Substitutions in a nanobody against a Chitiniphilus superoxide dismutase family protein

Target, a superoxide dismutase family protein from Chitiniphilus (possibly one domain of it): MKHLSLLLAAAFSLPALAATAPPITQLSPASGSQVRGGVTLIDTADGLRVAGEITGLSPGAHGFHVHVRGNCSAPDASSAGDHYNPDAHPHGDPDPSRHHAGDLGNIEADAQGRATVAVVVPGLTAADLKGRALVVHDKPDDLRTQPSGASGDRIACGVIH

Starting nanobody, numbered sequentially along the chain as the target is: QVQLQESGGGLVQAGGSLRLSCAKSGRTSIVAATGWFRQAPGKEREFVAAILWASGTTNYADSVKGRFTILRDKGMNTAYLQMNSLEPEDTAVYYCAASYLQYLRGGGAHFWGQGTQVTVSS

The predicted pose of the binder on its target:
Amino acid sequence: MKHLSLLLAAAFSLPALAATAPPITQLSPASGSQVRGGVTLIDTADGLRVAGEITGLSPGAHGFHVHVRGNCSAPDASSAGDHYNPDAHPHGDPDPSRHHAGDLGNIEADAQGRATVAVVVPGLTAADLKGRALVVHDKPDDLRTQPSGASGDRIACGVIH
Amino acid sequence: QVQLQESGGGLVQAGGSLRLSCAKSGRTSIVAATGWFRQAPGKEREFVAAILWASGTTNYADSVKGRFTILRDKGMNTAYLQMNSLEPEDTAVYYCAASYLQYLRGGGAHFWGQGTQVTVSS
Repeated sequence: MKHLSLLLAAAFSLPALAATAPPITQLSPASGSQVRGGVTLIDTADGLRVAGEITGLSPGAHGFHVHVRGNCSAPDASSAGDHYNPDAHPHGDPDPSRHHAGDLGNIEADAQGRATVAVVVPGLTAADLKGRALVVHDKPDDLRTQPSGASGDRIACGVIH
Repeated sequence: QVQLQESGGGLVQAGGSLRLSCAKSGRTSIVAATGWFRQAPGKEREFVAAILWASGTTNYADSVKGRFTILRDKGMNTAYLQMNSLEPEDTAVYYCAASYLQYLRGGGAHFWGQGTQVTVSS
């Protein structure tokens, strides 16, 4: 029987791929805000890709930082401790080899209070941040004031697993 | 490393228009924001405009709002600055700038172009 043939081997679509979905760091409100969101942290050849969406923000720029302790239990997220700065580099240093490991800059919220997170941070890996916290601040990071860029209160926090 | 190459500068009469281009090459995947600064003789370099690469969100200096428009073409890795209603005070060297962070206003640039001269004659 010669019946083999023509099968559309629509191979495809193996999004399967999608590989093992990277863990989502979910951010929950702090300091009485309604800010929440989720991001993934993925190692790439060019650095750590941090991607996702945060909602409930006032329009404009908000500081976005890694903090030392993966503990978001305090209502104001003070339990997350200070900015993560293992090499004691100045906040906002423009040299990629000298910036804080915890400096993710700002996220920009639109008129509906949504911010797209989309950065690739050179020299950083997911392992570097495991066990730390991601924190969104109520004010913009001015990228110069030490240690926090004058970013204000912590309005969302999520543990990086 | 990211390289930025400006083009499109030149001489234009007041009231005229000019379009600058900034082509990115190298490790362009790390660029989260692209924009323009300018420096007139004897002055400090000042922010002009920025665009966030993923979202397309834009930001402008007050002095250029309504006259300048920043645009991006992600497929060409190129940002554009459309400058309309040009004034003699817009005369400067215009620098393309980029950052791996989603913020460029206030001096957060990590990469700079060589600059292109824009001269607005009265």

All structures and outcomes here come from computed predictions, not from measurements of binding.

Mutant 1. H110→D replaces a CDR3 histidine that rests against the target's loop residue P94. Scoring against the target places it below the starting design, which remains the incumbent. No reliable binding geometry emerges. A small carboxylate is probably a poorer partner for proline than a flat ring, especially with the target's acidic D93 next door.

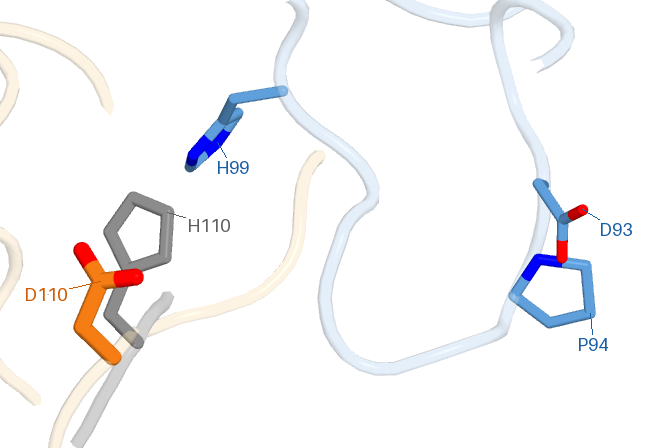
H110→D near target D93, P94 and H99, with the old side chain gray, the new one orange and target residues blue. Each close-up shows one of several predicted models, with close polar atoms joined by dashes; the text goes by what most predictions agree on, which may be fewer bonds.

Mutant 2. Y103→T shrinks a CDR3 tyrosine that lies against target N106 and L143. It is predicted to improve binding, and becomes the incumbent. The threonine keeps the L143 contact and hydrogen bonds to the backbone of N106. A compact polar residue may simply fit the edge of this strand more easily than a bulky ring.

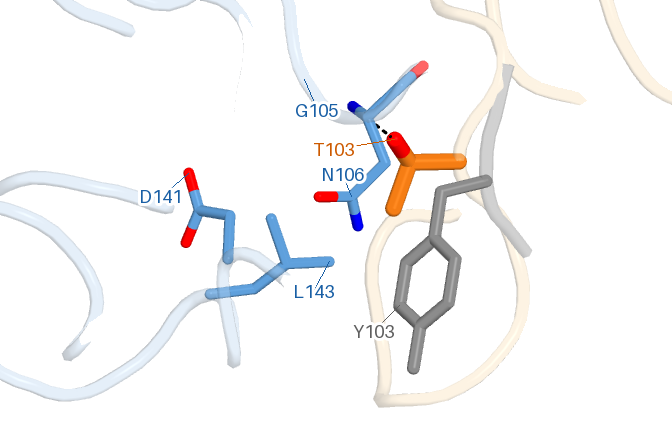
Y103→T beside target G105, N106, D141 and L143.

Mutant 3. S29→T, T57→I and G108→D come together. In CDR1, S29 hydrogen bonds to target D46, while T57 in CDR2 grazes target E108 and G108 in CDR3 grazes target L143. The binder's predicted hold loosens sharply, so the set is dropped. T29 keeps the hydrogen bond, I57 leans on E108, and D108 stays at the margin of L143. These contacts do not explain the loss, and no single substitution can be blamed.

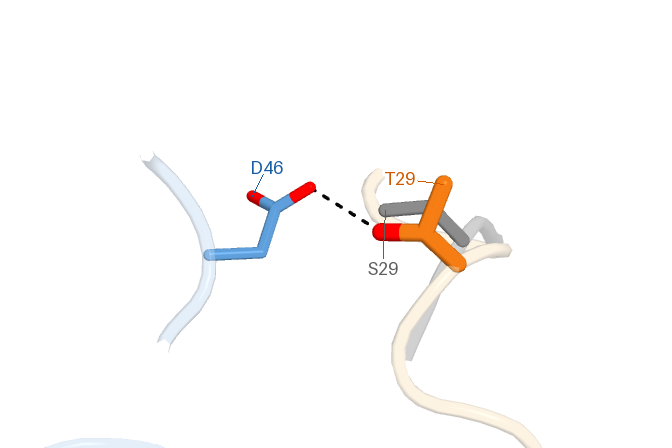
S29→T next to target D46.

Mutant 4. S29→G, A54→I and T103→V change the serine bonded to target D46, a CDR2 alanine that brushes target A118, and the threonine touching target N106 and L143. Scoring places the trio far below the incumbent, with no dependable docking. Removing two hydroxyls could cost polar interactions, and isoleucine could crowd A118, but this mutant cannot separate those possibilities.

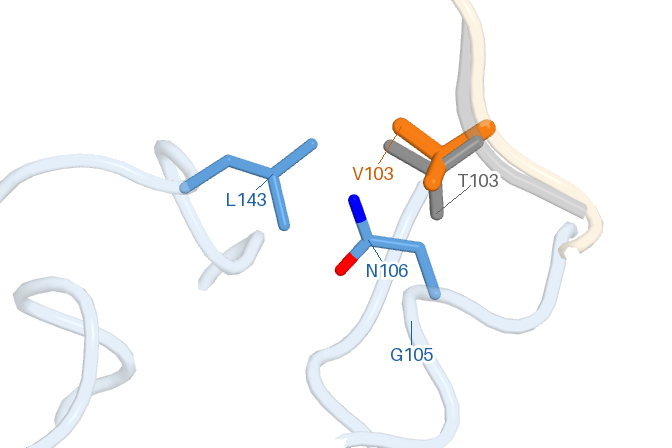
T103→V with target G105, N106 and L143.

Mutant 5. R27→F replaces a CDR1 arginine that forms a salt bridge with target D46 and hydrogen bonds to its backbone. This is expected to impair binding severely, and the arginine stays. The model cannot place the nanobody with confidence. A rigid, nonpolar ring likely suits this acidic loop much less than a flexible, positively charged side chain.

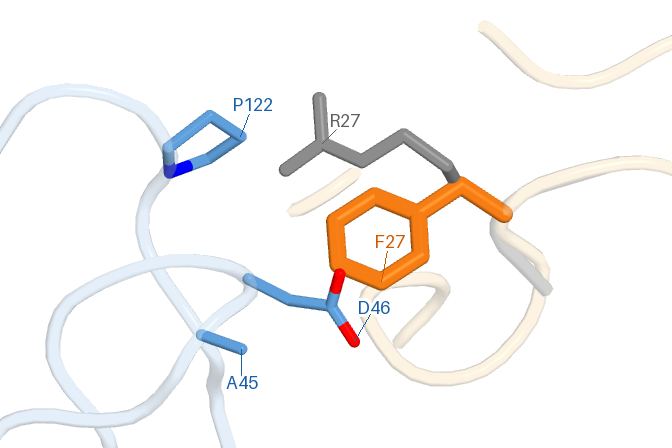
R27→F laid onto the earlier design's pose, near target A45, D46 and P122.

Mutant 6. Y100→R changes the CDR3 tyrosine that sits against target P96 and P122. The predicted hold becomes much looser, and no trustworthy complex forms. Prolines tend to stack well on aromatic faces, and a mobile, charged arginine probably cannot supply the same broad surface. Y100 is kept.

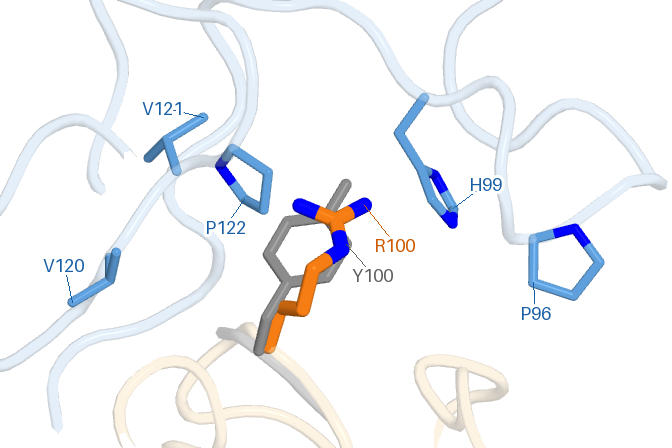
Y100→R among target P96, H99, V120, V121 and P122.

Mutant 7. Q102→F replaces a CDR3 glutamine that lies along the target strand at V117, A118 and V119 and hydrogen bonds to the backbone of T116 and A118. Scoring puts it far below the incumbent, with its placement uncertain. Although the nearby side chains are hydrophobic, the strand also presents polar backbone groups. The likely problem is that phenylalanine adds bulk while lacking the amide that can pair with them.

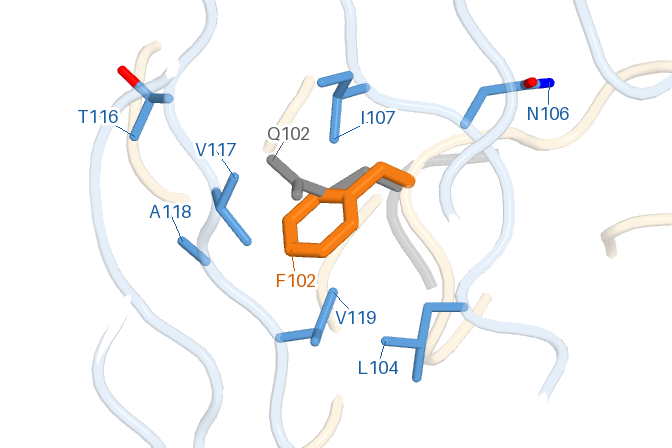
Q102→F laid onto the earlier design's pose, with target N106, I107 and T116 through V119.

Mutant 8. I30→L, Q102→F and G106→E alter a CDR1 isoleucine touching target D46, V120 and P122, the strand-binding glutamine, and a CDR3 glycine skimming target D142, L143 and R144. The combination is predicted to weaken binding greatly and is discarded. No convincing arrangement is found. Q102→F has a similar effect alone, so this says little about the other two substitutions.

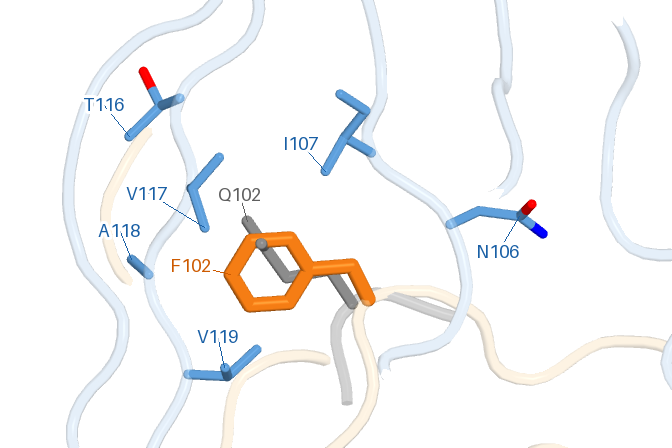
Q102→F laid onto the earlier design's pose, with target N106, I107, T116, V117, A118 and V119.

Mutant 9. L101→A trims a CDR3 leucine nestled against target H99 and L104. The modelled hold slackens a great deal, and the nanobody no longer settles into a clear position. A lone methyl group presumably cannot fill the space that leucine occupies between the target's loop and strand. L101 stays.

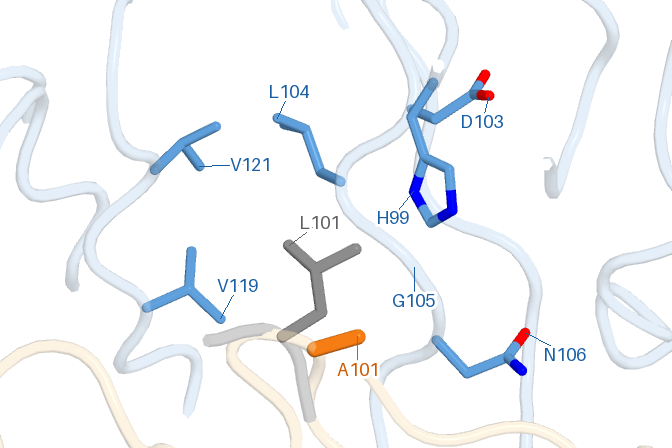
L101→A with target H99, L104, G105, V119 and V121.

Mutant 10. R27→Q, L101→P and G106→L change the arginine paired with target D46, the leucine against target H99 and L104, and the glycine near target D142 to R144. Scoring places this mutant far below the incumbent, without a credible binding mode. Losing the leucine might be enough, given mutant 9, and proline also constrains the loop. The lost charge and the added bulk at binder position 106 could contribute too.

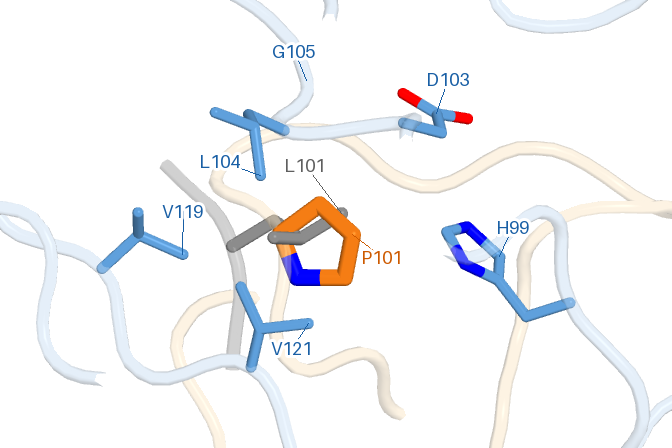
L101→P with target H99, D103, L104, G105, V119 and V121.

Mutant 11. A109→Y enlarges a CDR3 alanine that only brushes target P94. It is expected to improve binding, and joins Y103→T in the incumbent. The tyrosine itself still makes only glancing contact with P94, and the changes appear elsewhere. Binder L101 gains contact with target G105, binder L104 meets target E108, and binder R105 forms a salt bridge with that same glutamate. Meanwhile, Q102 loses target V117, and T103 loses both its bond to target N106 and its contact with L143. The benefit therefore looks indirect, perhaps from a shift in how CDR3 sits.

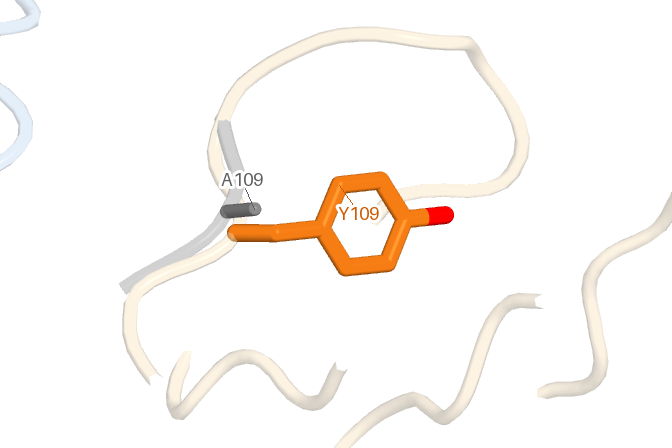
Close-up of A109→Y, with no target residue near enough to be drawn.

Mutant 12. L101→N makes a polar residue of the leucine that now touches target L104 and G105. The predicted hold loosens, so leucine is retained. Asparagine keeps G105 but loses target L104, and the salt bridge from binder R105 to target E108 also disappears. Its shape resembles leucine's, which suggests that this site wants nonpolar character as well as volume.

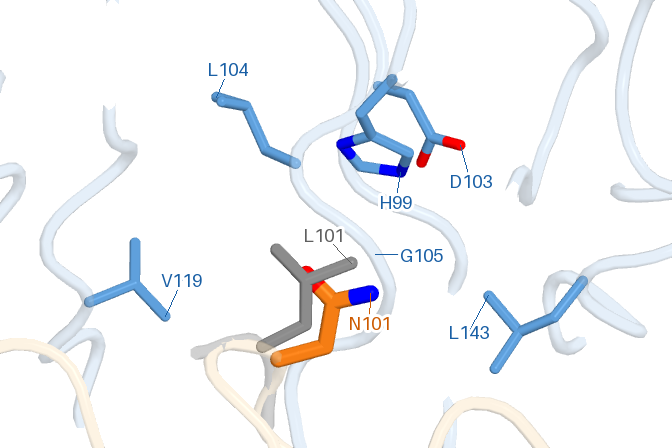
L101→N with target H99, D103, L104, G105, V119 and L143.

Mutant 13. R27→K, T57→I and L104→I are made together. Beforehand, R27 touches and salt bridges target D46, T57 has no consistent partner, and binder L104 rests on target E108. Scoring places the set above the incumbent, and all three are carried forward. K27 still lies against D46, though without the salt bridge, I104 keeps E108, and I57 reaches both E108 and D110 on the target strand. Extra packing against the carbon portions of these acidic residues is a plausible benefit. No substitution is isolated, however, and T57→I also appears in the much poorer mutant 3.

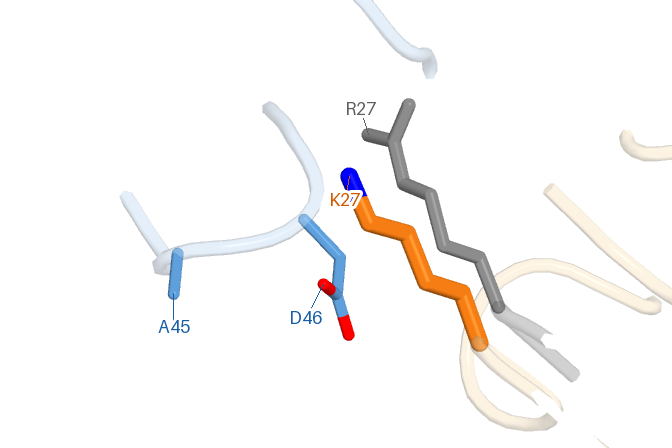
R27→K beside target A45 and D46.

Mutant 14. Y100→S removes the ring lying against target P96 and P122 while keeping a hydroxyl. It is predicted to impair binding badly and is not kept. The complex cannot be modelled reliably. As with arginine, the inference is that the prolines favor tyrosine's aromatic face, for which a small polar group is no replacement.

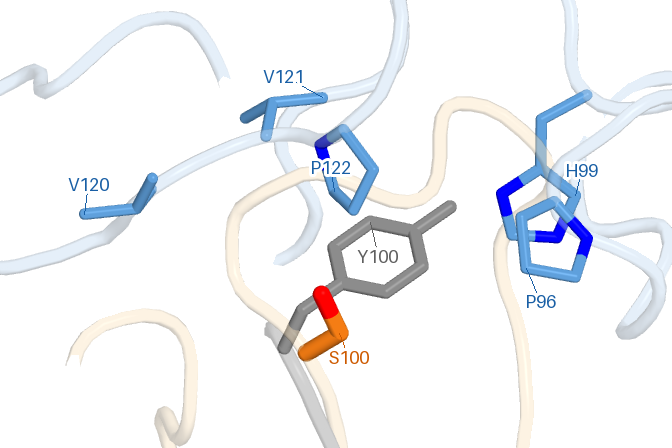
Y100→S laid onto the earlier design's pose, with target P96, H99, V120, V121 and P122.

Mutant 15. R105→G deletes the CDR3 side chain that salt bridges target E108. The predicted hold is essentially unchanged, and the incumbent keeps its arginine. Glycine makes no lasting contact with the target. The salt bridge thus seems to contribute little, as is common when water competes for both charges, so it is unlikely to explain mutant 11 by itself.

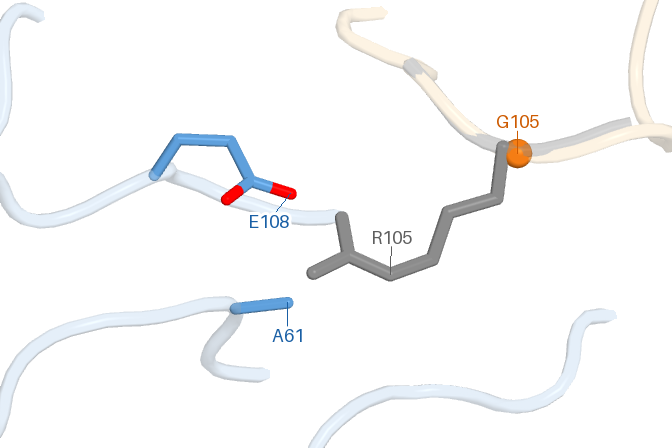
R105→G near target A61 and E108.

Mutant 16. I30→L shifts the branch point of a CDR1 side chain touching target D46 and V120. Scoring puts it about level with the incumbent, so I30 remains. Leucine keeps both contacts and adds target P122, while binder Y100 gains a hydrogen bond to target H99. Either hydrophobic isomer apparently fits, and the extra contacts bring no clear advantage.

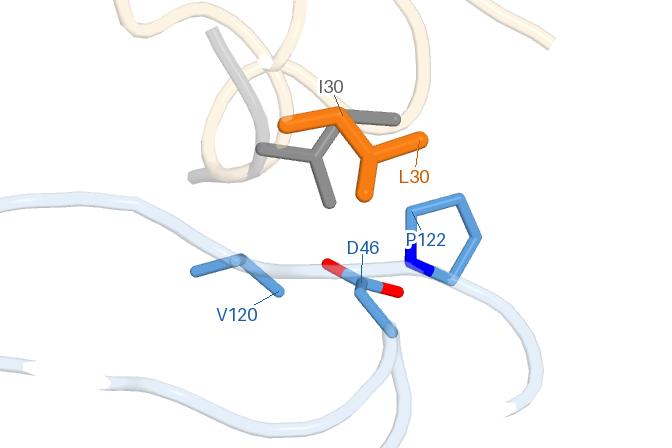
I30→L with target D46, V120 and P122.

Mutant 17. L101→V shortens the leucine against target L104 and G105 while keeping it nonpolar. This is expected to impair binding, and the incumbent stands. Valine touches the same residues, so the contacts alone do not explain the difference. Taken with alanine and asparagine, it suggests that a snug fit needs both leucine's reach and its hydrophobicity.

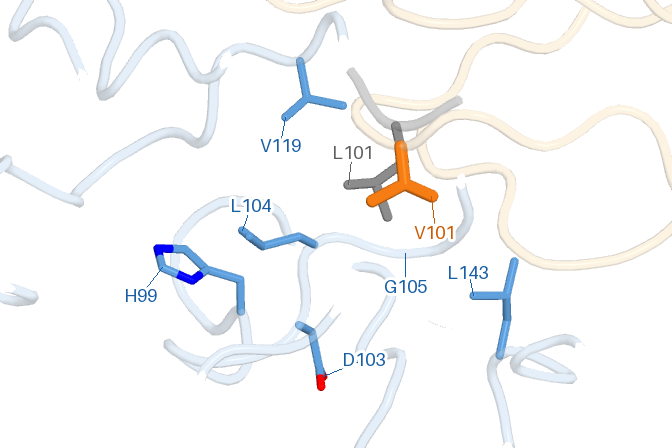
L101→V with target H99, D103, L104, G105, V119 and L143.

Mutant 18. Y100→A cuts the tyrosine against target P96 and P122 back to a methyl group. The predicted hold loosens, and tyrosine is kept. Alanine only grazes target P96 and V119, and binder L101 trades its contact with target L104 for H99. Loss of the ring is again the likely cause. The penalty is smaller than for serine or arginine, possibly because alanine brings no polar group to this patch, though arginine is compared with an earlier incumbent.

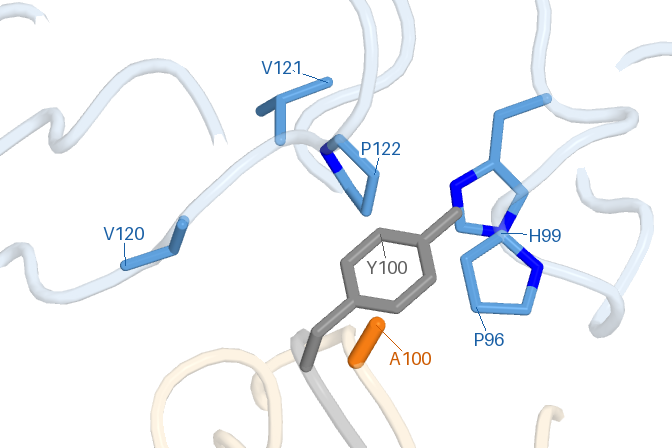
Y100→A with target P96, H99, V120, V121 and P122.

The best design overall is mutant 13, which carries R27→K, T57→I, Y103→T, L104→I and A109→Y. Its interface is modelled with confidence, and it is predicted to bind far better than the starting nanobody.

Final sequence: QVQLQESGGGLVQAGGSLRLSCAKSGKTSIVAATGWFRQAPGKEREFVAAILWASGITNYADSVKGRFTILRDKGMNTAYLQMNSLEPEDTAVYYCAASYLQTIRGGGYHFWGQGTQVTVSS

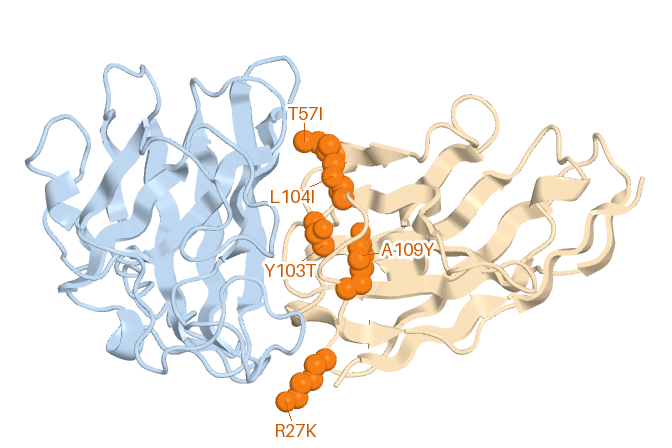
The whole final complex, with the target pale blue, the binder pale orange and side chains that differ from the start as orange spheres.

The predictions favor a binder built around three consecutive CDR3 residues. Position 100 wants an aromatic face against target P96 and P122, position 101 wants a full-length leucine against target L104 and G105, and position 102 wants glutamine's amide for the backbone of target T116 and A118. Every replacement tried at these positions is predicted to weaken binding.

Around that core, the models favor a flexible, basic residue at 27 and serine at 29 beside target D46, although the serine is never tested alone. Either isoleucine or leucine serves at 30 against target V120, and histidine at 110 suits target P94 and P96. The best design also covers target E108 with the aliphatic L52, I57 and I104, whose separate contributions are unknown, while the R105 salt bridge appears dispensable. Threonine at 103 and tyrosine at 109 are each favored despite making little direct contact in the end, perhaps through their effect on the loop.

The changes to avoid, on these predictions, are small or charged residues at 100, shorter or polar residues at 101, phenylalanine at 27 or 102, and aspartate at 110.